# Recognizing the loops of a DUF982 protein with an antibody Fv

The target, a DUF982 domain-containing protein from Aquibium oceanicum, poses a mixed chemical problem. Its site consists mostly of loops, where a binder must accommodate hydrophobic side chains, both kinds of charge and exposed backbone at once.

Target sequence: MMKDRRFKSSIVIEPRLGRVREVRSLREAAEALLRDWPGDDLPKRQKAMATCLSALKGDVQPHRARRDFIEAAREARLLMGD

Starting Fv: VH: EVQLVESGGGLVKPGGSLKLSCAASGFTFSIYKMSWVRQTPEKRLEWVAMINHNGSEKYYPDSVKGRFTISRDNAKNTLYLQMSSLRSEDTAMYYCARGSADGALAYWGQGTLVTVSA VL: DIQMTQSPASQSASLGESVTITCLASQTVSNYLAWYQQKPGKSPQLLIYAANNRADGVPSRFSGSGSGTKFSFKISSLQAEDFVSYYCQQVFSYPETFGGGTKLEIK

Modelled complex:
């Protein structure tokens, strides 16, 4: 059973030039990884998706998914602020 | 509408100091990294400084490192460049620019002219 | 530091022609390469980011290509307003260096 959880603080990404998006929860992070990434073959994107899904199942804490998401966003040059 | 307006340029003697300001409006200033870029009289563009969204990271090329300091006041939506030990080769039009997450500079101000001359 | 070698420094062309401008990086910059246009008396304006993406509002006659160390910028069907200056910039690593510029002049 999957359950959305909010992050302690949101993450801001820029999926397209001049377009910012606030990412506030596990579900929003997973959606961003699916819709907003420049490709699907980046290693940290794959890791962040796996950790987000594990956290949605309750198998890991949300802060681990948040950390992996930030690293994936930095790898893809989408990260604005956290 | 995104606007960046530089000010503080002028004529200064070698060895002198000058502080530039860039007033930002039309966007959430506190989430963007910002840069200063200068254009010499020969029309060469040179990146001069970058500061991240909260001021915790600052970067400079060797040509200005130790002489220039970038800073920001997010409460005032203002970017600064403190210049000291100015040299004739610092003569340029100084632009404030907003960085994207990618790194490209999508918005530039109109520039402020700095002339360093004896 | 990564040196950007932009060529040609100047180029003459006629209305309706196509031109290509090249930037060579001294080391890989992946796709972190931007192209700017600068009209006389104005600040630069971003045209292309991430090597091949047009910024919003940029006409489709402007395009970019390349990755790694070699990048090209092409203007198809030149219009009168296109005879201005162009610069590349690598945004891969600090210092984020610019090419030397290309002035495009009407024949």
């Amino acid at each position: 059973m999957m359950k959305d959880r909010r992050f302690k603080s949101s993450i801001v990404i820029e999926p397209r030039l001049g377009r910012v998006r606030e990412v506030r929860s596990l579900r929003e992070a997973a959606e961003a990884l699916l819709r907003d990434w420049p490709g699907d073959d980046l290693p940290k994107r794959q890791k962040a998706m796996a950790t987000c899904l594990s956290a949605l199942k309750g198998d890991v804490q949300p802060h681990r998914a948040r950390r992996d998401f930030i690293e994936a966003a930095r790898e893809a040059r989408l990260l604005m602020g956290d | 509408e995104v606007q960046l307006v530089e000010s503080g340029g002028g004529l200064v003697k070698p060895g002198g100091s000058l502080k530039l300001s860039c007033a930002a409006s039309g966007f959430t200033f506190s989430i963007y990294k910002m840069s200063w870029v200068r254009q010499t009289p020969e029309k060469r563009l040179e990146w001069v400084a970058m500061i991240n969204h909260n001021g915790s990271e600052k970067y400079y090329p060797d040509s200005v490192k130790g002489r220039f300091t970038i800073s920001r006041d997010n409460a005032k939506n203002t970017l600064y460049l403190q210049m000291s030990s100015l040299r004739s080769e610092d003569t340029a039009m100084y632009y404030c620019a907003r960085g994207s997450a990618d790194g490209a500079l999508a918005y530039w101000g109109q520039g402020t002219l700095v002339t360093v001359s004896a | 530091d990564i040196q950007m070698t932009q060529s040609p420094a100047s180029q003459s062309a006629s209305l309706g022609e196509s031109v290509t401008i090249t930037c060579l990086a001294s080391q890989t910059v992946s796709n972190y390469l931007a192209w700017y246009q600068q009209k006389p008396g104005k600040s630069p304006q971003l045209l292309i980011y991430a090597a091949n993406n047009r910024a919003d509002g940029v006409p489709s006659r402007f395009s970019g290509s390349g990755s790694g160390t070699k990048f090209s910028f092409k203007i198809s069907s030149l219009q009168a307003e296109d005879f201005v200056s162009y610069y590349c910039q690598q945004v891969f690593s600090y210092p984020e260096t610019f090419g030397g510029g290309t002035k495009l002049e009407i024949k």

All structures and outcomes here come from structure prediction, with no binding measured. Numbering runs sequentially along each chain. Binder residues are labelled heavy-chain or light-chain, and unlabelled residues are the target's. Each mutant is built on and compared with the working design, the best so far.

## Heavy-chain Tyr32Asp + Asp102Ile + light-chain Phe92Leu

Heavy-chain Tyr32 (CDR-H1) rests against Met80, while heavy-chain Asp102 (CDR-H3) and light-chain Phe92 (CDR-L3) make backbone hydrogen bonds with Arg77. This mutant is far less likely to bind, by the model. Both bonds disappear and the new aspartate only grazes Met80, probably a poor exchange for an aromatic ring beside methionine.

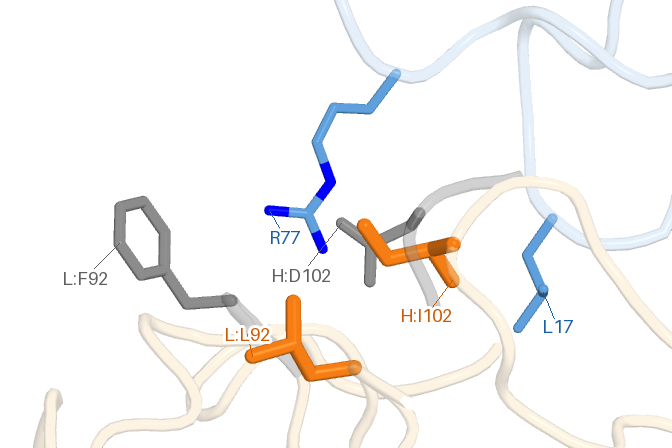
Heavy-chain Asp102Ile and light-chain Phe92Leu near Leu17 and Arg77, with old side chains gray, new ones orange and target residues blue. Throughout, dashed lines are the polar contacts of just the one model drawn; the discussion ignores those that don't recur across predictions.

## Heavy-chain Ile31Val + Tyr32Leu + light-chain Tyr32Lys

Heavy-chain Ile31 and Tyr32 cover Val20 and Met80 respectively, and light-chain Tyr32 (CDR-L1) lies against Arg77. A much weaker binder is expected. The valine meets Val12 instead and the leucine keeps Met80, but the lysine brings a possibly repulsive positive charge beside Arg77.

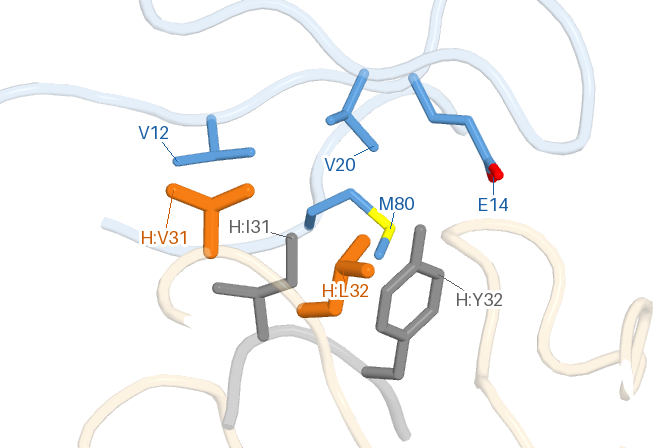
Heavy-chain Ile31Val and Tyr32Leu with Val12, Val20 and Met80.

## Heavy-chain Tyr32Ala + Ser100Val

Heavy-chain Tyr32 contacts Met80, and heavy-chain Ser100 (CDR-H3) brushes Glu14 and Leu17. By the model, binding becomes far less likely. No reliable complex emerges, so lost aromatic packing and crowding by valine remain only guesses.

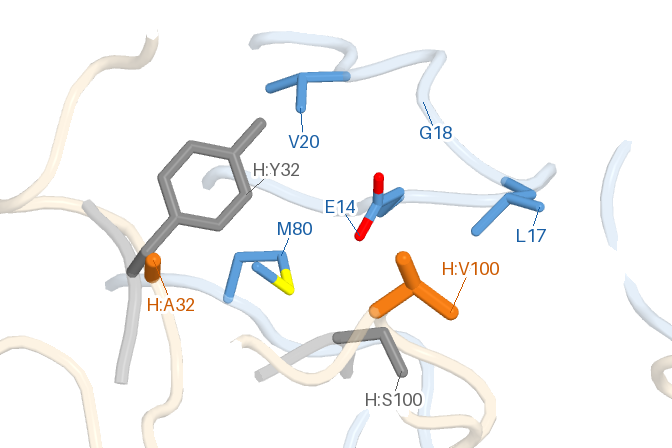
Heavy-chain Ser100Val and Tyr32Ala with Glu14, Leu17 and Met80.

## Heavy-chain His53Arg + light-chain Phe92Tyr

Heavy-chain His53 (CDR-H2) sits against Gly81, and light-chain Phe92 has its backbone bond with Arg77. The mutant is expected to be a stronger binder and becomes the working design. The tyrosine keeps that bond. Heavy-chain Arg53 and Ile31 now both bond backbone to backbone with Gly81, and heavy-chain Lys33 packs there too. Glycine lets a partner approach closely, so securing the target's tail plausibly explains the gain.

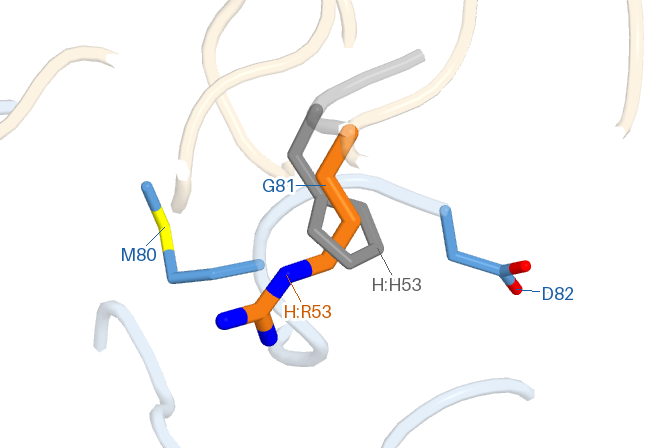
Heavy-chain His53Arg with Met80, Gly81 and Asp82.

## Heavy-chain Lys33Thr + light-chain Asn31Lys + Ala55Val

Heavy-chain Lys33 (CDR-H1) touches Gly81 and hydrogen-bonds to the Asp82 backbone. Light-chain Asn31 (CDR-L1) has no stable contact, and light-chain Ala55 (CDR-L2) skims Leu17. This combination is more likely to bind, by the model, and is carried forward. The threonine keeps Gly81 but loses Asp82, while the new lysine and valine merely graze Pro38 and Leu17. These contacts do not explain the gain.

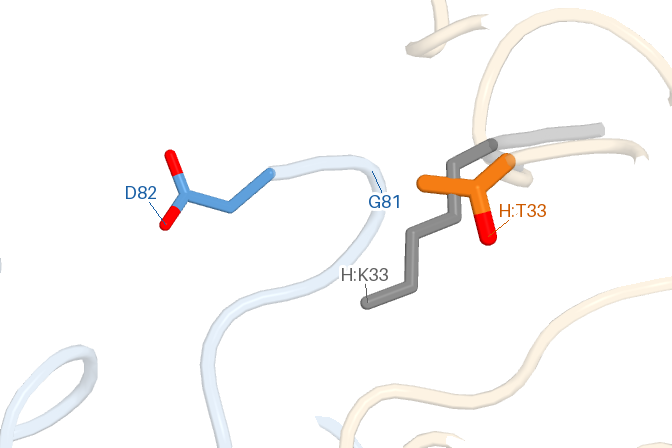
Heavy-chain Lys33Thr with Gly81 and Asp82.

## Heavy-chain Asn52Arg + Asp102Ser + light-chain Tyr92Arg

Heavy-chain Asn52 (CDR-H2) lightly touches Gly81 and Asp82; heavy-chain Asp102 and light-chain Tyr92 bond with Arg77. The result is expected to be a weaker binder. Heavy-chain Arg52 gains a salt bridge and hydrogen bond with Asp82, and the serine keeps its bond, but light-chain Arg92 loses its own. Trading an acid for a base around Arg77 may outweigh the new bridge.

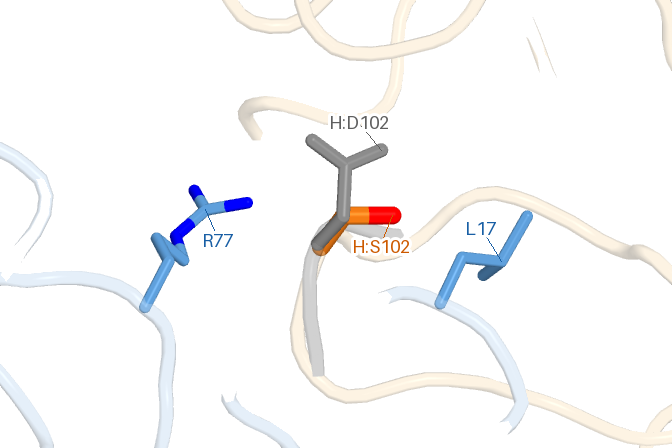
Heavy-chain Asp102Ser with Leu17 and Arg77.

## Heavy-chain Ile31Val + Tyr32Arg + Asp102Pro

Heavy-chain Ile31 and Tyr32 both contact Met80, the former also bonding with Gly81, and heavy-chain Asp102 bonds with Arg77. The model makes this mutant far less likely to bind. The arginine pairs with Glu14, but the proline, lacking an amide hydrogen, meets Leu17 and has no Arg77 bond. Both Gly81 bonds and the light-chain Asp56 salt bridge to Arg19 also vanish, probably more than one ion pair can repay.

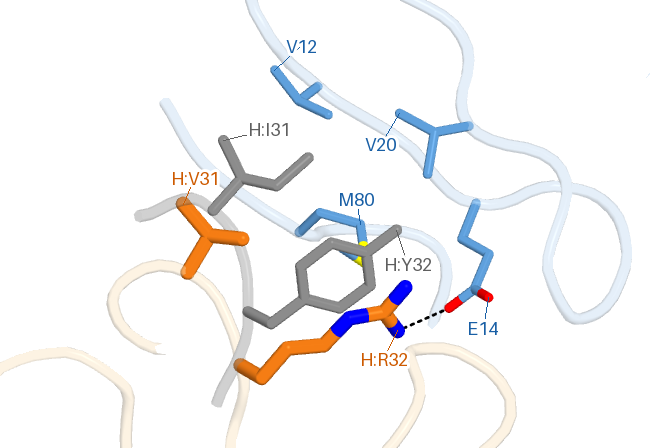
Heavy-chain Tyr32Arg and Ile31Val with Glu14, Val20 and Met80.

## Heavy-chain Ala106Leu + light-chain Asp56Glu

Heavy-chain Ala106 (CDR-H3) touches Leu17, and light-chain Asp56 (CDR-L2) pairs with Arg19. Expected binding is essentially unchanged, and the working design stays. Both interactions survive, suggesting room for longer side chains of similar chemistry.

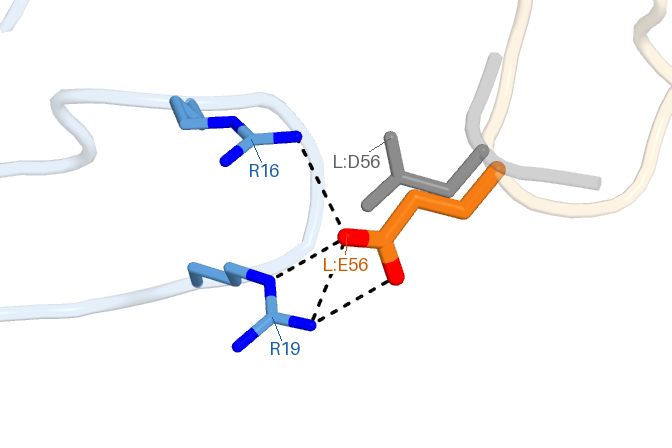
Light-chain Asp56Glu with Arg16 and Arg19.

## Heavy-chain Thr33Lys + Ala106Asp + light-chain Tyr94Phe

Heavy-chain Thr33 lies against Gly81 and heavy-chain Ala106 against Leu17, while light-chain Tyr94 (CDR-L3) makes no lasting contact. A stronger binder is expected, and this becomes the working design. The restored lysine regains the Asp82 backbone bond, the aspartate meets Leu17 despite the like charge of nearby Glu14, and the phenylalanine stays clear. The regained bond may help, although threonine featured in an earlier gain and no mutation is isolated.

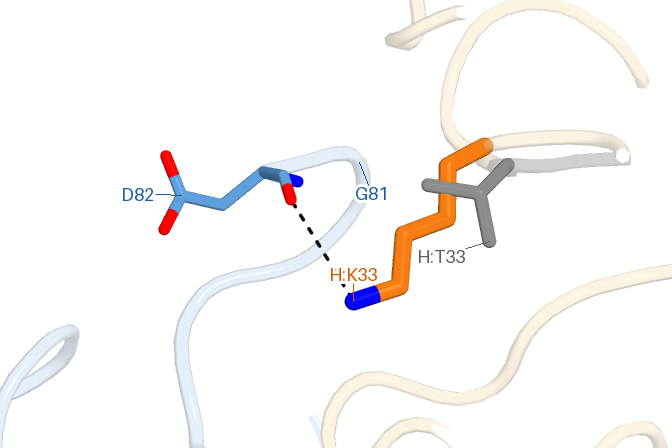
Heavy-chain Thr33Lys with Gly81 and Asp82.

## Heavy-chain Asp106Glu + light-chain Tyr32Val + Val91Ala

Heavy-chain Asp106 contacts Leu17. Light-chain Tyr32 lies against Arg77, with which light-chain Val91 (CDR-L3) makes a backbone bond. Binding is far less likely, by the model. Those contacts persist, but heavy-chain Ile31 releases Met80 and Gly81, and heavy-chain Lys33 leaves Gly81. Smaller side chains around Arg77, or the longer acid near Glu14, may shift the whole fit.

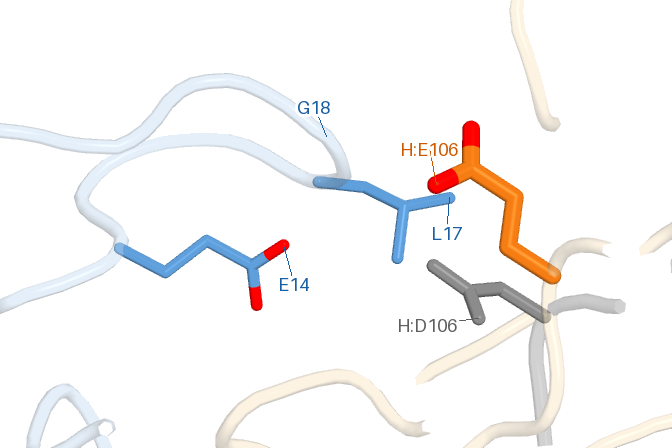
Heavy-chain Asp106Glu with Glu14 and Leu17.

## Heavy-chain Lys33Leu + Ala101Tyr + light-chain Val91Asp

Heavy-chain Lys33 engages Gly81 and Asp82, heavy-chain Ala101 (CDR-H3) makes a backbone bond with Glu14 and touches Leu78, and light-chain Val91 bonds with Arg77. The mutant is expected to be a much weaker binder. Its placement is too uncertain to read, though tyrosine may be too large for the alanine's niche.

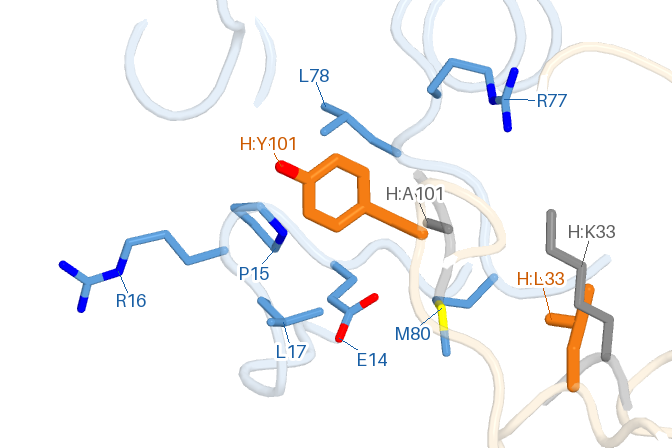
Heavy-chain Ala101Tyr and Lys33Leu with Glu14, Leu78 and Met80.

## Heavy-chain Gly99Pro + Asp106Ala + light-chain Val55Ala

Heavy-chain Gly99 (CDR-H3) has no persistent contact; heavy-chain Asp106 and light-chain Val55 now both press on Leu17. The model finds binding far less likely. Light-chain Ala55 only skims Leu17, the proline grazes Met80, and heavy-chain Ile31 and Lys33 let go of Gly81. Both alanines occurred in earlier working designs, so a proline-distorted loop is a plausible but unproven cause.

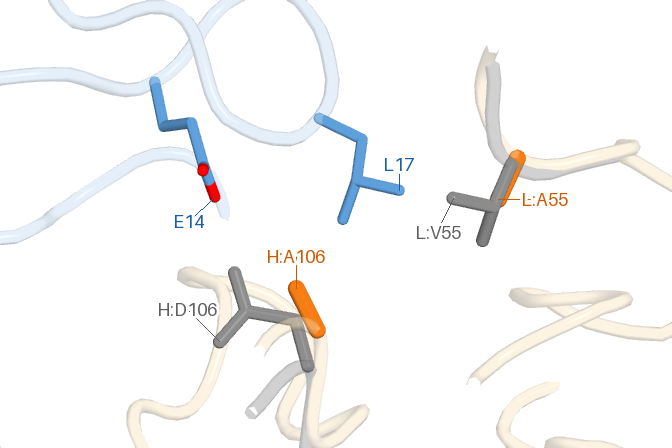
Heavy-chain Asp106Ala and light-chain Val55Ala with Glu14 and Leu17.

## Heavy-chain Asn54Asp + light-chain Tyr92Gly + Ser93Gly

Of heavy-chain Asn54 (CDR-H2) and light-chain Tyr92 and Ser93, only the tyrosine steadily engages the target, at Arg77. The mutant is about as likely to bind, by the model, and is not adopted. Light-chain Gly92 just brushes Arg77, suggesting that both ring and bond are dispensable here.

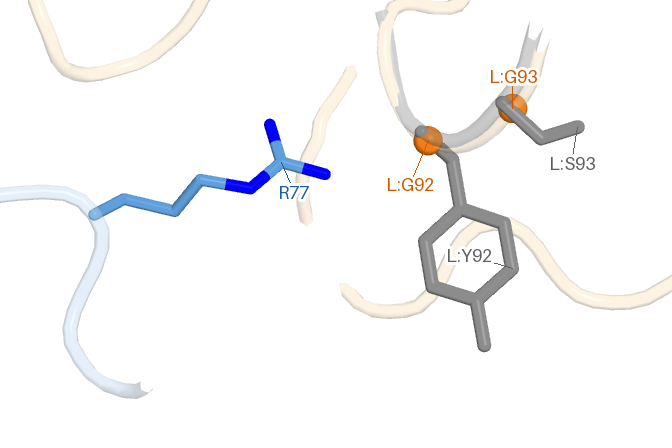
Light-chain Tyr92Gly and Ser93Gly with Arg77.

## Heavy-chain Ser100Asp + Ala101Gly + light-chain Asp56Ser

Heavy-chain Ser100 skims Glu14 and Leu17, heavy-chain Ala101 engages Glu14 and Leu78, and light-chain Asp56 now pairs with Arg16. A far weaker binder is expected. No dependable pose is found; losing the salt bridge, loosening the loop or adding an acid beside Glu14 could each contribute.

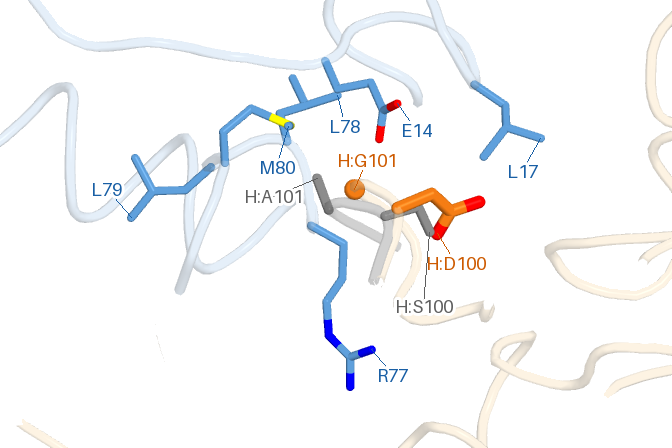
Heavy-chain Ala101Gly and Ser100Asp, laid onto the working design's pose, with Glu14, Leu17 and Leu78.

## Heavy-chain Asn52Ala + Asp102Ser + Asp106Pro

Heavy-chain Asn52 grazes the target's tail, heavy-chain Asp102 bonds with Arg77, and heavy-chain Asp106 meets Leu17. This mutant is much less likely to bind, by the model. The serine and proline keep their partners, but the alanine loses contact and heavy-chain Ile31 and Lys33 leave Gly81. An altered CDR-H3 shape may disturb the neighbouring loop's fit.

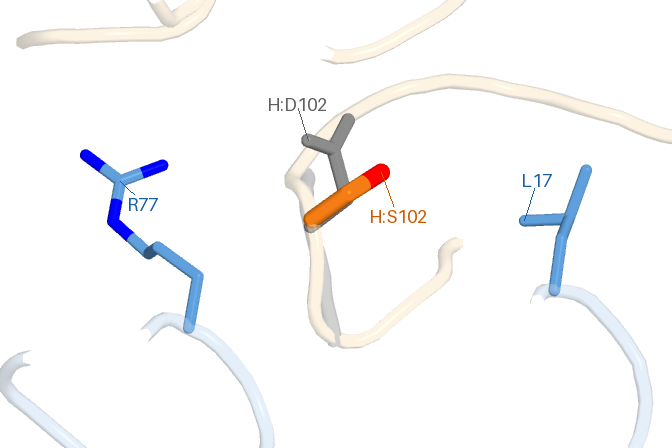
Heavy-chain Asp102Ser with Leu17 and Arg77.

## Heavy-chain Asp102Tyr + Asp106Ala + light-chain Tyr32Lys

Heavy-chain Asp102 and light-chain Tyr32 flank Arg77, and heavy-chain Asp106 touches Leu17. Expected binding is far weaker. The new tyrosine bonds to the Glu14 and Pro15 backbone instead of Arg77, the lysine lies against Arg77, and the alanine scarcely reaches Leu17. Heavy-chain Ile31 and Lys33 again release Gly81, suggesting that the new bonds come with a poorer overall fit.

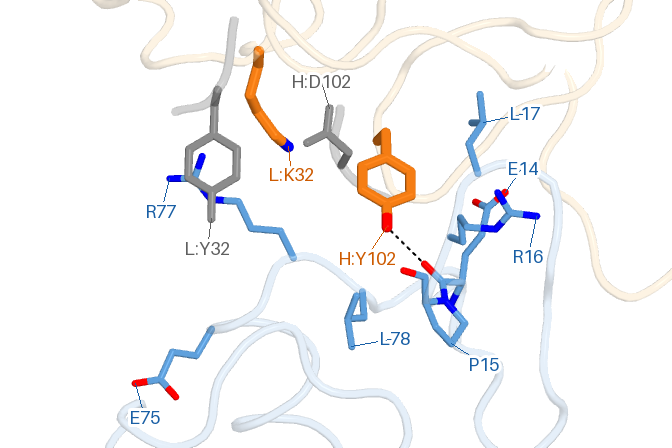
Heavy-chain Asp102Tyr and light-chain Tyr32Lys with Glu14, Pro15, Leu17 and Arg77.

## Heavy-chain Ser100Asp + light-chain Val55Ile

Heavy-chain Ser100 lightly touches Glu14 and Leu17, and light-chain Val55 rests on Leu17. By the model, the mutant is far less likely to bind. As with every replacement of this serine, no convincing complex forms, which hints at a tight space, though the isoleucine cannot be cleared.

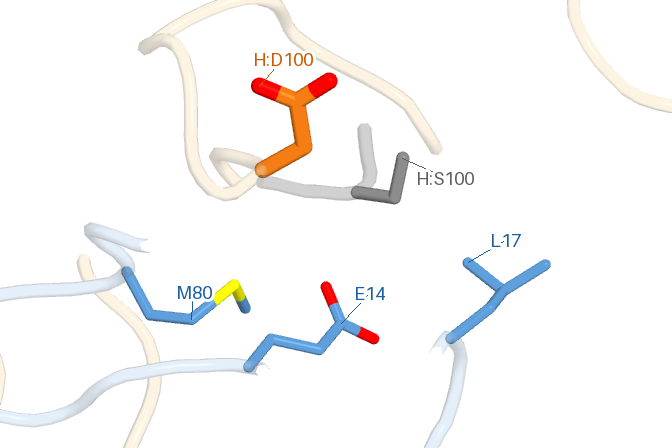
Heavy-chain Ser100Asp with Glu14, Leu17 and Met80.

## Heavy-chain Arg53Phe + Asp106Tyr + light-chain Val91Thr

Heavy-chain Arg53 bonds with Gly81, heavy-chain Asp106 contacts Leu17, and light-chain Val91 bonds with Arg77. The mutant is expected to be a much weaker binder. Each replacement still touches its partner, but both backbone bonds with Gly81 are gone, probably loosening the hold on the tail.

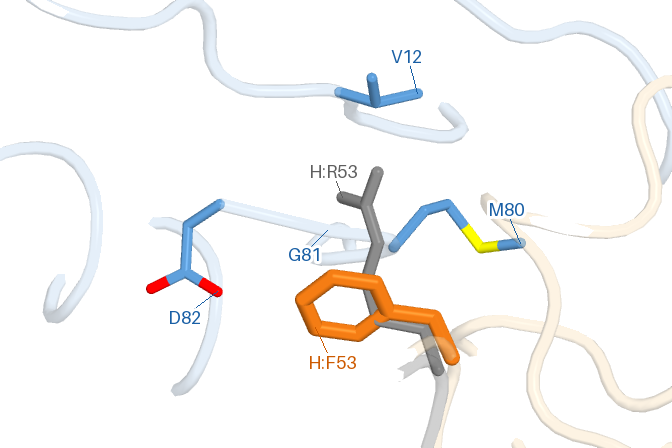
Heavy-chain Arg53Phe with Met80, Gly81 and Asp82.

## What this target wants from a binder

The best design carries heavy-chain His53Arg + Ala106Asp + light-chain Asn31Lys + Ala55Val + Phe92Tyr + Tyr94Phe. Its interface is confidently modelled, and it is expected to be a far stronger binder than the starting Fv.

Final Fv: VH: EVQLVESGGGLVKPGGSLKLSCAASGFTFSIYKMSWVRQTPEKRLEWVAMINRNGSEKYYPDSVKGRFTISRDNAKNTLYLQMSSLRSEDTAMYYCARGSADGALDYWGQGTLVTVSA VL: DIQMTQSPASQSASLGESVTITCLASQTVSKYLAWYQQKPGKSPQLLIYAANNRVDGVPSRFSGSGSGTKFSFKISSLQAEDFVSYYCQQVYSFPETFGGGTKLEIK

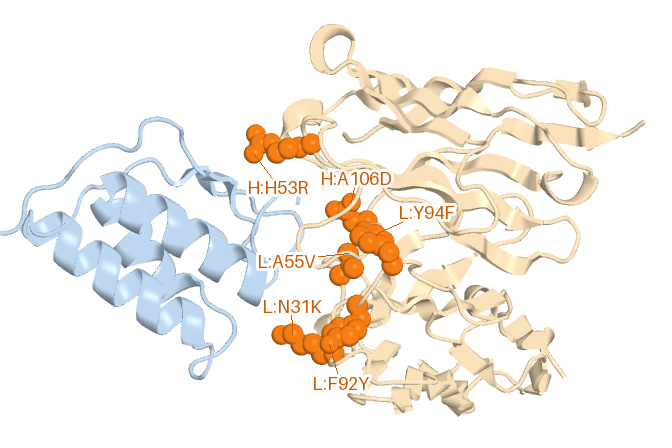
The final complex, with the target pale blue, the binder pale orange and side chains that differ from the start as orange spheres.

Because mutations came in groups, single-position preferences are inferences. At the target's tail, the predictions favor hydrophobic heavy-chain Ile31 and aromatic heavy-chain Tyr32 against Met80, with backbone bonds from heavy-chain Ile31 and Arg53 to Gly81. Heavy-chain Lys33 reaches Asp82, although threonine is tolerated.

Around Arg77 they favor acidic heavy-chain Asp102, aromatic light-chain Tyr32 and compact, nonpolar light-chain Val91; light-chain position 92 is more permissive. Near Glu14 they favor small heavy-chain Ser100 and Ala101. Leu17 is covered by light-chain Tyr49 and Val55 and heavy-chain Asp106, whose charge the contacts do not explain, and an acid at light-chain position 56 pairs with Arg16 or Arg19.

The predictions disfavor positive charge beside Arg77, prolines in CDR-H3, replacing heavy-chain Ser100 or the tyrosine at position 32 of either chain, and any new contact gained at the expense of the hold on Gly81.